User: What is the target, and where does the binder sit on it?

Reply: It is a ribosomal subunit interface protein from candidate phyla bacteria. The binder, a nanobody, is modelled against a face of beta strands bordered by helix, where hydrophobic patches lie among charged side chains. The structures are computed, so every binding effect is a prediction rather than a measurement.

User: Here is the target: MKVTIKATNLDLTPEVKGAIEEKIATLDKFVSHINAPVEAFVEVAVETRHRKKGKIYYAEANIKVPGEIIRSEAREENIYKAINTVKDELQALLKKYKENQRA

And the starting nanobody: ELQLVESGGGLVQAGGSLTVSCAASGFELSDYNVGWSRQAPGKERELVAYILSKTFIIYEDTVKGRFTISRDNAKNTLYLQMNSLKPEDTAMYYCARLGSRARGERYWGQGTQVTVSG

Structure prediction before any mutation:
Amino acid sequence: MKVTIKATNLDLTPEVKGAIEEKIATLDKFVSHINAPVEAFVEVAVETRHRKKGKIYYAEANIKVPGEIIRSEAREENIYKAINTVKDELQALLKKYKENQRA
Amino acid sequence: ELQLVESGGGLVQAGGSLTVSCAASGFELSDYNVGWSRQAPGKERELVAYILSKTFIIYEDTVKGRFTISRDNAKNTLYLQMNSLKPEDTAMYYCARLGSRARGERYWGQGTQVTVSG
């Protein structure tokens, strides 16, 4: 699927960008039955300017499928962990979306 | 209690403009993917314009440049400004919250009819 990435208050290095694209690509098999374009809109951010207890990394992804947009978000101490949490939740939601289409 | 109440639909001449509104209660619009879908008679519901989280706005290609979505967080109200209306824009317009956390639910209002006469 096509992936569009936006970063806020965080450097979108090739390493981070590649990790996002790799994790989202693992979801392709759960949307392979869709005969329309499937797009992912991903935002990653740092949210720790206030109070200094370490960095909070935010990740959010929205998968546009026919008729709806499937969303997940996470906040973790590590950007890669946040991305992985979002991917795992999207996988479960995409499986449910697929089941509802066949019913 | 969660509610989405659309208003502002009506009959308009081709080339005209119309703004539809959606008052939300029971949740904050800014916490969810929110937007507008429409359904014409005999057709499937389609996405029109959505605000994804706080940063992405998407429009369907057929309305891009003519429609503008906006949100007033103080009033918890969503708007769709429709310009250069065409007969093909005739549909029931639904305000929607698209939820998708593990227990998220989709919600629509009852809709507001927009009819564009040529």
């Amino acid at each position: 699927m096509k992936v569009t990435i936006k970063a806020t208050n965080l450097d979108l290095t090739p390493e981070v960008k590649g990790a996002i694209e790799e994790k989202i690509a693992t979801l392709d098999k759960f949307v392979s039955h869709i005969n329309a374009p499937v797009e992912a809109f991903v935002e990653v951010a740092v949210e720790t300017r206030h109070r200094k207890k370490g960095k909070i990394y935010y990740a959010e992804a929205n998968i546009k499928v026919p008729g709806e947009i499937i969303r997940s978000e996470a906040r973790e101490e590590n950007i890669y962990k946040a991305i992985n949490t979002v991917k795992d939740e999207l996988q479960a939601l995409l499986k449910k979306y697929k089941e509802n289409q066949r019913a | 209690e969660l509610q989405l109440v659309e208003s502002g639909g009506g009959l308009v001449q081709a080339g005209g403009s119309l703004t539809v509104s959606c008052a939300a209660s029971g949740f904050e619009l800014s916490d969810y993917n929110v937007g507008w879908s429409r359904q014409a008679p005999g057709k499937e519901r389609e996405l029109v314009a959505y605000i994804l989280s706080k940063t992405f706005i998407i429009y369907e290609d057929t309305v891009k440049g003519r429609f503008t979505i906006s949100r007033d967080n103080a009033k918890n109200t969503l708007y769709l400004q429709m310009n250069s209306l065409k007969p093909e824009d005739t549909a029931m317009y639904y305000c929607a919250r698209l939820g998708s956390r593990a227990r998220g639910e989709r919600y629509w209002g009852q809709g507001t009819q927009v009819t564009v006469s040529g």

What holds them together?

Reply: Numbering runs sequentially along each chain, with no antibody scheme. Framework Leu47 and CDR2 residues Tyr50, Leu52, Phe56 and Ile58 cover the area around target Phe41 and Ile69. In CDR3, Arg101 and Arg106 form salt bridges with target Glu73 and Glu68, respectively. Each design is made from and compared with the best so far, called the parent.

User: What do Thr55Arg, Ser100Gln and Ala102Met do?

Reply: They are predicted to be harmful, so the parent stays. Binder Thr55 hydrogen-bonds to target Glu43 and rests against target Lys6, where an arginine might be repelled. The variant has no reliable placement, so that remains a guess.

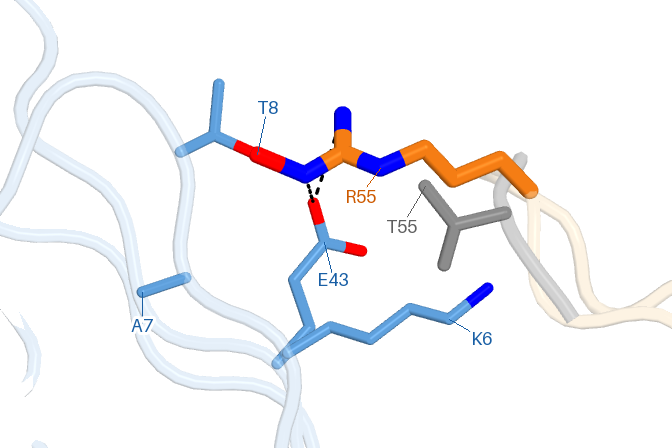
Thr55Arg near target Lys6 and Glu43, with the old side chain gray, the new one orange and target residues blue. The close-ups each come from a single predicted structure, whose polar contacts are dashed; the text follows the consensus of the predictions, so the two can differ.

User: What about Ser100Arg, Ala102Gly and Arg103Phe?

Reply: The modelled interface improves, and this becomes the parent. Binder Arg103 has no steady contact, whereas Phe103 lies against target Glu68, Ile70, Leu93, Lys96 and Tyr97, whose nonpolar surfaces plausibly suit a ring. Binder Arg100 forms a salt bridge with target Glu73, despite nearby positive charges, and both it and Gly102 make backbone hydrogen bonds with target Arg71. All three substitutions may contribute.

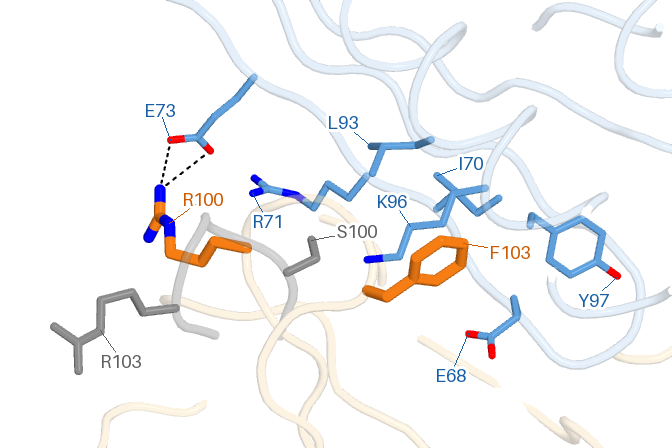
Arg103Phe and Ser100Arg with target Ile70, Arg71, Glu73, Leu93 and Tyr97.

User: And Tyr50Phe with Leu52His?

Reply: This design is far inferior by the score and is dropped. Both original residues touch target Ile69, and the leucine also meets target Phe41 and Asn62. A polar histidine may suit that patch poorly, or the lost hydroxyl may matter, but the new pose is too uncertain to tell.

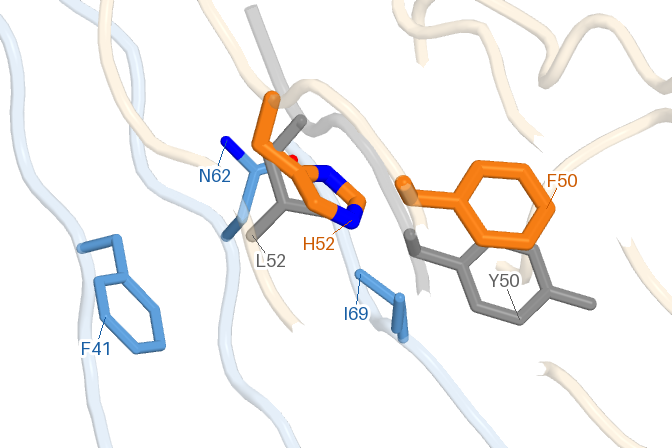
Leu52His and Tyr50Phe with target Phe41, Asn62 and Ile69.

User: How do Leu52Thr, Ser53Lys, Thr55Gly and Arg101Gly fare?

Reply: The modelled interface deteriorates sharply, and the parent stands. Glycine removes binder Arg101's salt bridge to target Glu89 and its hydrogen bond to the backbone of target Glu73. Binder Thr52 trades the leucine's packing for a hydrogen bond to target Glu43, position 55 loses its bond to target Lys6, and the new lysine reaches target Tyr58 but nears target Arg75. These effects cannot be separated here.

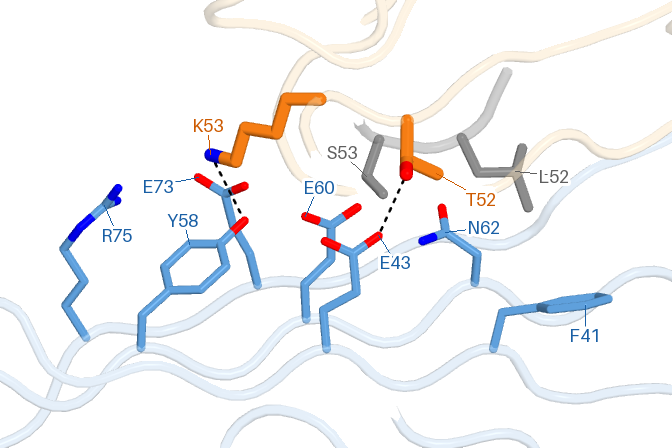
Ser53Lys and Leu52Thr with target Phe41, Glu43, Tyr58 and Arg75.

User: What happens with Tyr50Met and Phe103Glu?

Reply: They are predicted to be very harmful and are discarded. No dependable pose emerges. Burying a carboxylate where the phenylalanine meets target Ile70 and Leu93 is probably costly, and the binder also gives up its ring against target Ile69.

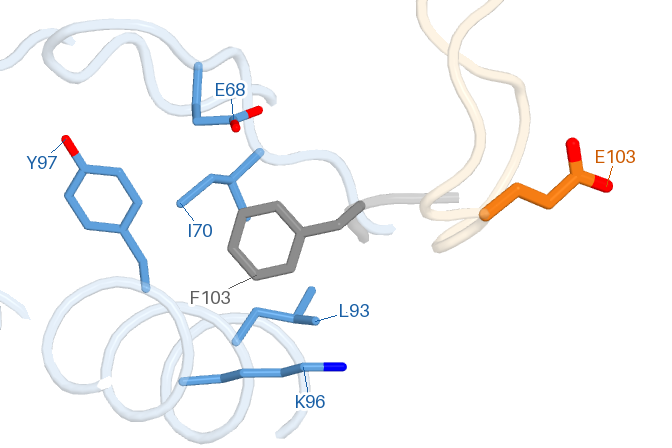
Phe103Glu with target Glu68, Ile70, Leu93 and Tyr97.

User: How about Phe56Trp, Arg101Gly and Phe103Ser?

Reply: The result is far inferior by the score, so nothing carries forward. Binder Trp56 keeps much of the old packing around target Lys6 and Phe41. However, the glycine loses the salt bridge to target Glu89, and the serine makes no lasting contact. Releasing the helix is a likely cause.

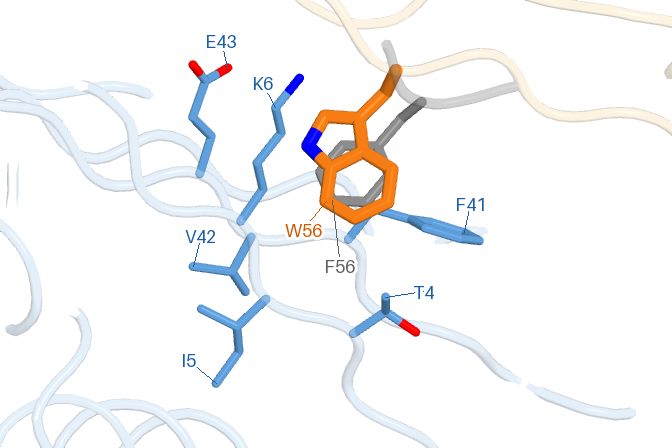
Phe56Trp with target Thr4, Ile5, Lys6 and Phe41.

User: What of Tyr50Arg, Leu52Ile, Phe103Ile and Arg106Gly?

Reply: The modelled interface deteriorates greatly, leaving the parent in place. The binder loses the rings that meet target Ile69 and the helix, plus its salt bridge to target Glu68. What replaces those contacts is unclear, because the variant cannot be placed with confidence.

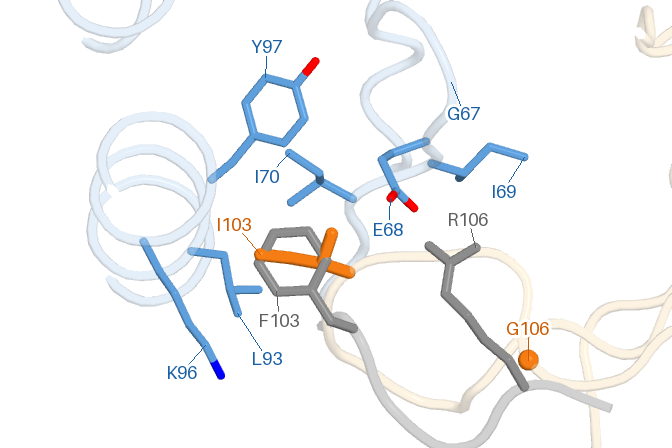
Phe103Ile and Arg106Gly with target Glu68, Ile70, Leu93 and Tyr97.

User: And Leu52Thr, Ser53Lys and Arg101Asp?

Reply: This set is predicted to be very harmful and is not kept. Aspartate reverses the charge of a binder residue paired with target Glu89 and close to target Glu73. Repulsion is a reasonable inference, though there is no trustworthy pose to support it.

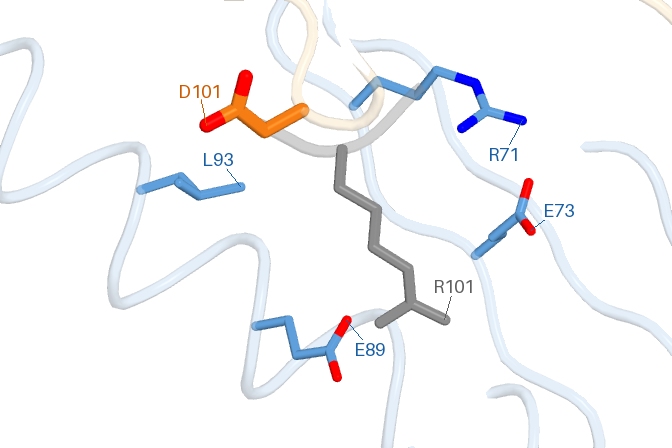
Arg101Asp with target Arg71, Glu73, Glu89 and Leu93.

User: What do Leu52Phe, Thr55Lys and Phe56His give?

Reply: A design far inferior by the score, so the parent remains. Its placement is unresolved. Phenylalanine may crowd the leucine's space by target Phe41, histidine offers that patch a more polar ring, and lysine puts positive charge where threonine bonds to target Lys6.

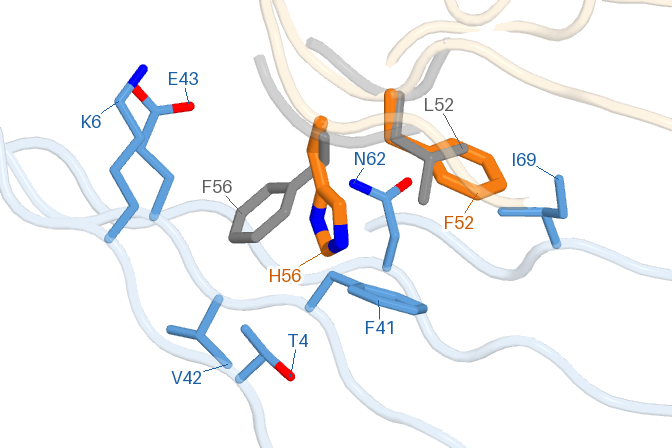
Phe56His and Leu52Phe with target Lys6, Phe41, Asn62 and Ile69.

User: How do Asn33Tyr, Ser53Arg and Gly99Tyr compare?

Reply: They are predicted to be harmful and are set aside. Binder Tyr33 exchanges a hydrogen bond to target Asn62 for bonds to target Glu60, Arg71 and Glu73. Binder Arg53 bonds to target Tyr58 but approaches target Arg75, and some CDR2 packing on target Ile69 and Thr4 disappears. With gains as well as losses, the contacts do not clearly explain the result.

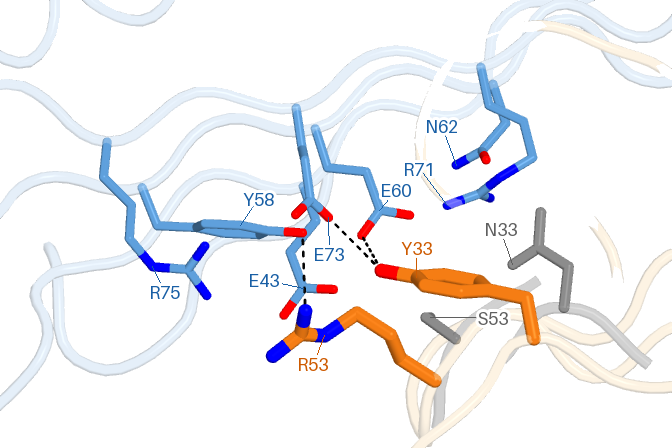
Ser53Arg and Asn33Tyr with target Tyr58, Glu60, Arg71, Glu73 and Arg75.

User: What about Leu52Thr, Lys54Leu, Phe56Met and Leu98Tyr?

Reply: This design is superior by the score and becomes the parent. CDR2 gathers around target Glu43. Binder Thr52 hydrogen-bonds to it, Leu54 packs against it and target Tyr58 where lysine has no steady contact, and Met56 adds a backbone hydrogen bond to it while still covering target Phe41. Binder Tyr98 loses the leucine's contact with target Ile69, while binder Tyr50 gains a bond to target Asn62. Leu52Thr also appears in two much poorer designs, so its value may depend on the accompanying substitutions.

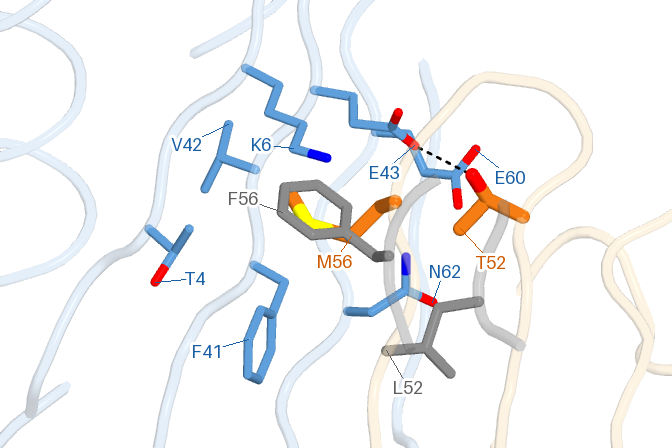
Phe56Met and Leu52Thr with target Lys6, Phe41, Glu43 and Asn62.

User: And Tyr50Glu, Gly99Glu and Gly104His?

Reply: The modelled interface deteriorates severely, and the parent is retained. No convincing pose forms. The tyrosine's contacts with target Asn62 and Ile69 are at stake, as are the glycines' backbone bonds with target Arg71 and Ile69. The added acids may also be unwelcome near target Glu60.

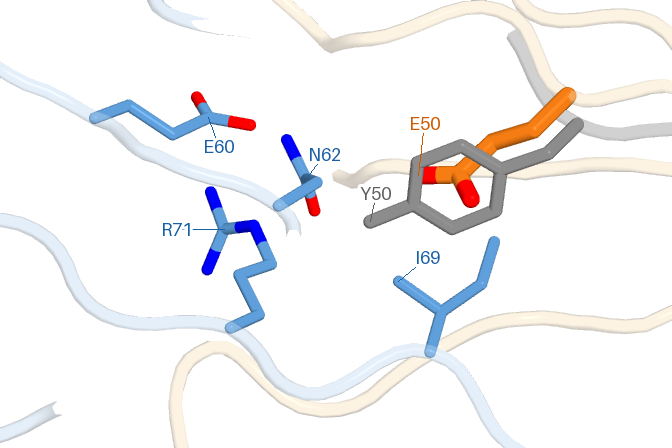
Tyr50Glu with target Glu60, Asn62, Ile69 and Arg71.

User: What comes of Arg100Pro, Arg101Gly and Phe103Pro?

Reply: The design is inferior by the score and is dropped. Removing the arginines removes their salt bridges to target Glu73 and Glu89. Binder Pro103 touches target Glu89 and Leu93 but lacks the phenylalanine's reach to target Lys96 and Tyr97, so CDR3 probably holds less well in the model.

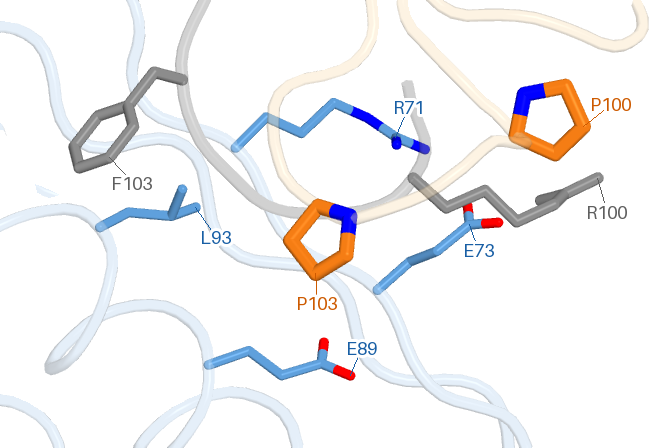
Phe103Pro and Arg100Pro with target Arg71, Glu73, Glu89 and Leu93.

User: How about Leu54Val, Ile58Leu, Arg100Asn and Arg101Asn?

Reply: They are predicted to be very harmful, and none is kept. Neutral asparagines cannot replace the salt bridges to target Glu73 and Glu89, and the reshaped CDR2 side chains may fit target Tyr58 and Phe41 less well. The pose is too doubtful to check either idea.

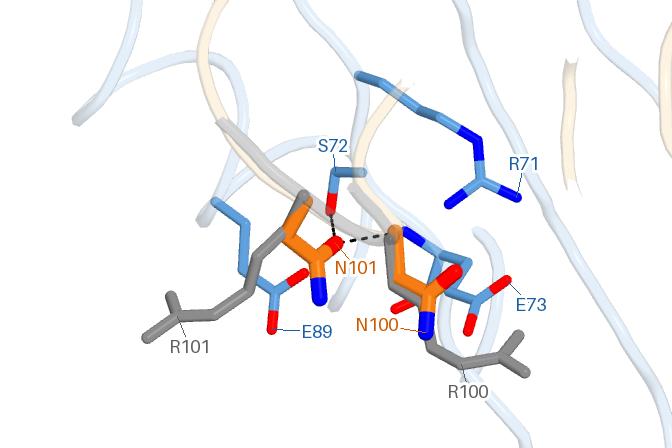
Arg100Asn and Arg101Asn with target Arg71, Glu73 and Glu89.

User: What do Tyr50Arg, Arg101His and Phe103Val do?

Reply: The modelled interface deteriorates badly, so the parent holds. The substitutions alter the binder's partners for target Asn62, Glu89 and the patch around target Leu93 all at once. Valine may be too small and histidine too weakly charged, but no reliable geometry is available.

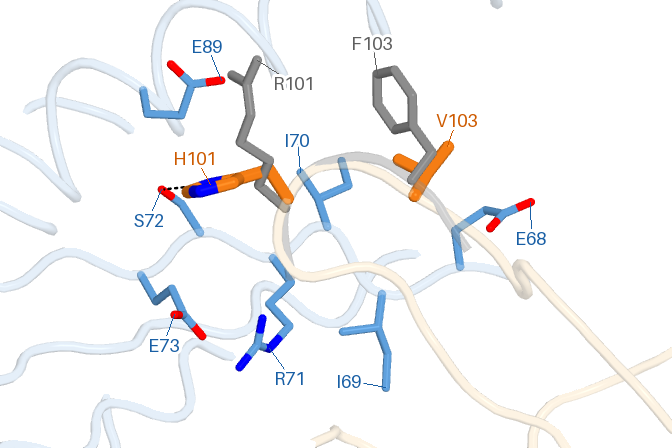
Phe103Val and Arg101His with target Ile70, Glu73 and Glu89.

User: And Ser53Lys with Gly104Arg?

Reply: The pair is predicted to be helpful, giving a new parent. Binder Ser53 has no stable contact, while Lys53 hydrogen-bonds to target Tyr58 and forms salt bridges with target Glu60 and Glu73, which plausibly offset nearby target Arg71. Binder Arg104 loses the glycine's backbone bond to target Ile69 and only grazes target Asn100. The contacts point toward the lysine, though it is not isolated, and its earlier poor showings both include the loss of binder Arg101.

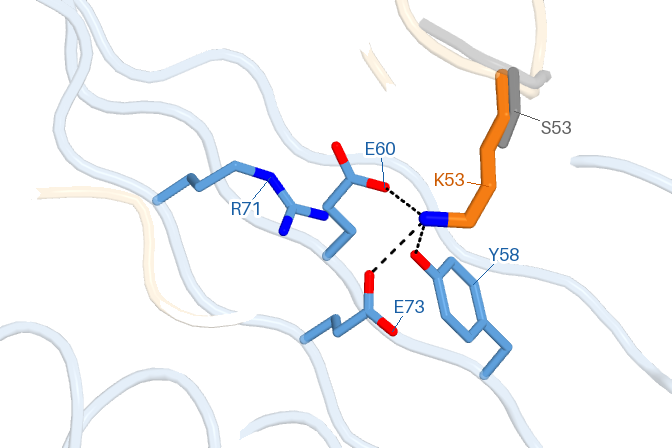
Ser53Lys with target Tyr58, Glu60, Arg71 and Glu73.

User: What happens with Glu28Thr and Ile57Leu?

Reply: They are predicted to be harmless, ranking about level with the parent, which stays. Neither position holds the target before or after. Elsewhere, binder Lys53 loses its bridge to target Glu60 and binder Thr55 its bond to target Lys6, without evident cost.

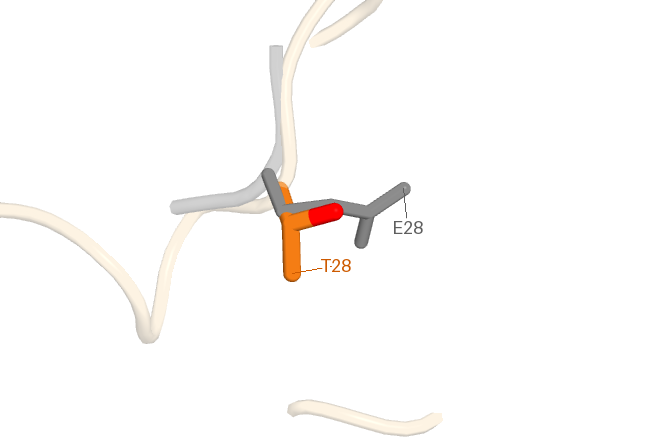
Glu28Thr, with no target residue close enough to be drawn.

User: How do Ile58Gln, Gly102Arg and Phe103Trp fare?

Reply: The modelled interface deteriorates, and they are discarded. Binder Gln58 still meets target Phe41 but leaves target Lys64 and Ile69. The arginine loses the glycine's backbone bond with target Arg71, and the tryptophan keeps the helix contacts but not target Ile70. These losses may add up.

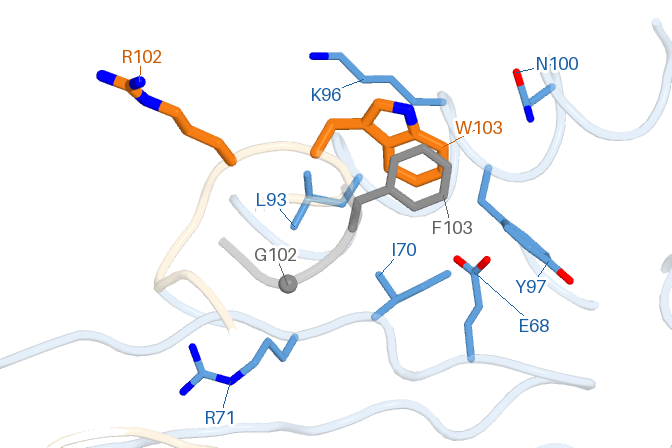
Phe103Trp and Gly102Arg with target Ile70, Arg71, Leu93 and Tyr97.

User: What about Thr55Gly, Glu105Asn and Arg106Val?

Reply: This design is superior by the score and becomes the parent. The contacts do not explain why. Binder Gly55 loses a hydrogen bond to target Lys6, binder Val106 loses one to the backbone of target Ile69, and position 105 has no steady contact either way. An effect on loop shape is possible but speculative.

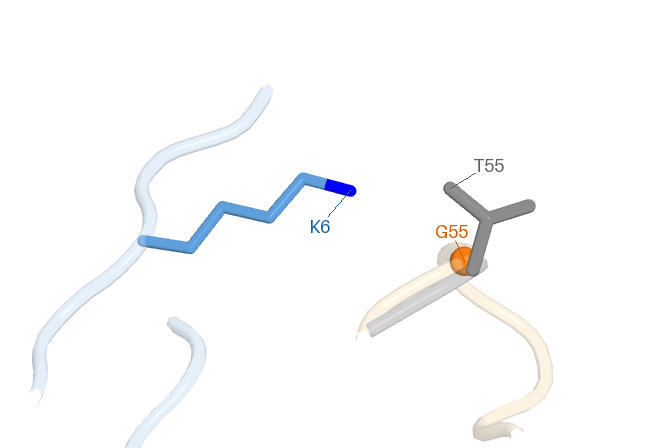
Thr55Gly beside target Lys6.

User: Which design is best overall?

Reply: That one, which is far superior to the start by the score and has a confidently predicted interface. It carries Leu52Thr, Ser53Lys, Lys54Leu, Thr55Gly, Phe56Met, Leu98Tyr, Ser100Arg, Ala102Gly, Arg103Phe, Gly104Arg, Glu105Asn and Arg106Val.

Its sequence is: ELQLVESGGGLVQAGGSLTVSCAASGFELSDYNVGWSRQAPGKERELVAYITKLGMIIYEDTVKGRFTISRDNAKNTLYLQMNSLKPEDTAMYYCARYGRRGFRNVYWGQGTQVTVSG

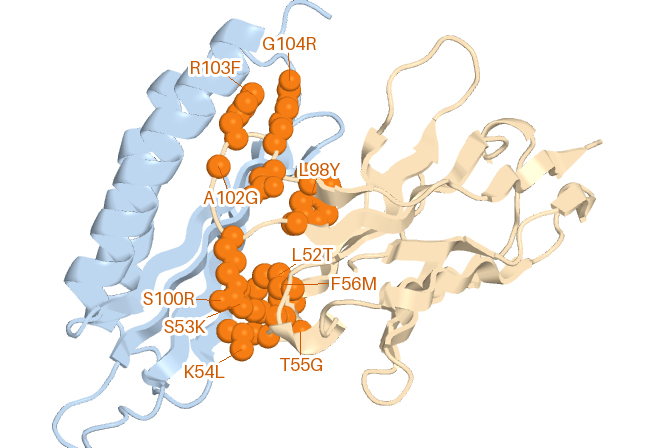
The whole final complex, with the target pale blue, the binder pale orange and side chains that differ from the start as orange spheres.

User: So what does this target want from a binder?

Reply: In CDR3, the predictions favor phenylalanine at 103 against target Leu93, Lys96 and Tyr97. They also favor arginines at 100, 101 and 104, which end up beside target Glu73, Glu89 and Glu68, respectively. Glycines at 99 and 102 may help the loop's backbone lie along target Arg71.

On the strands, they favor binder Tyr50 against target Asn62 and Ile69, with hydrophobic side chains at 47, 54, 56 and 58 covering target Ile69, Tyr58 and Phe41. A small hydrogen-bonding residue at 52 suits target Glu43, and lysine at 53 suits target Glu60 and Glu73, at least in this combination.

They disfavor replacing binder Tyr50, Arg101 or Phe103, since every design that does so ranks lower, and those placing acids there rank far lower. Because the substitutions always come in groups, each of these single-position preferences is an inference.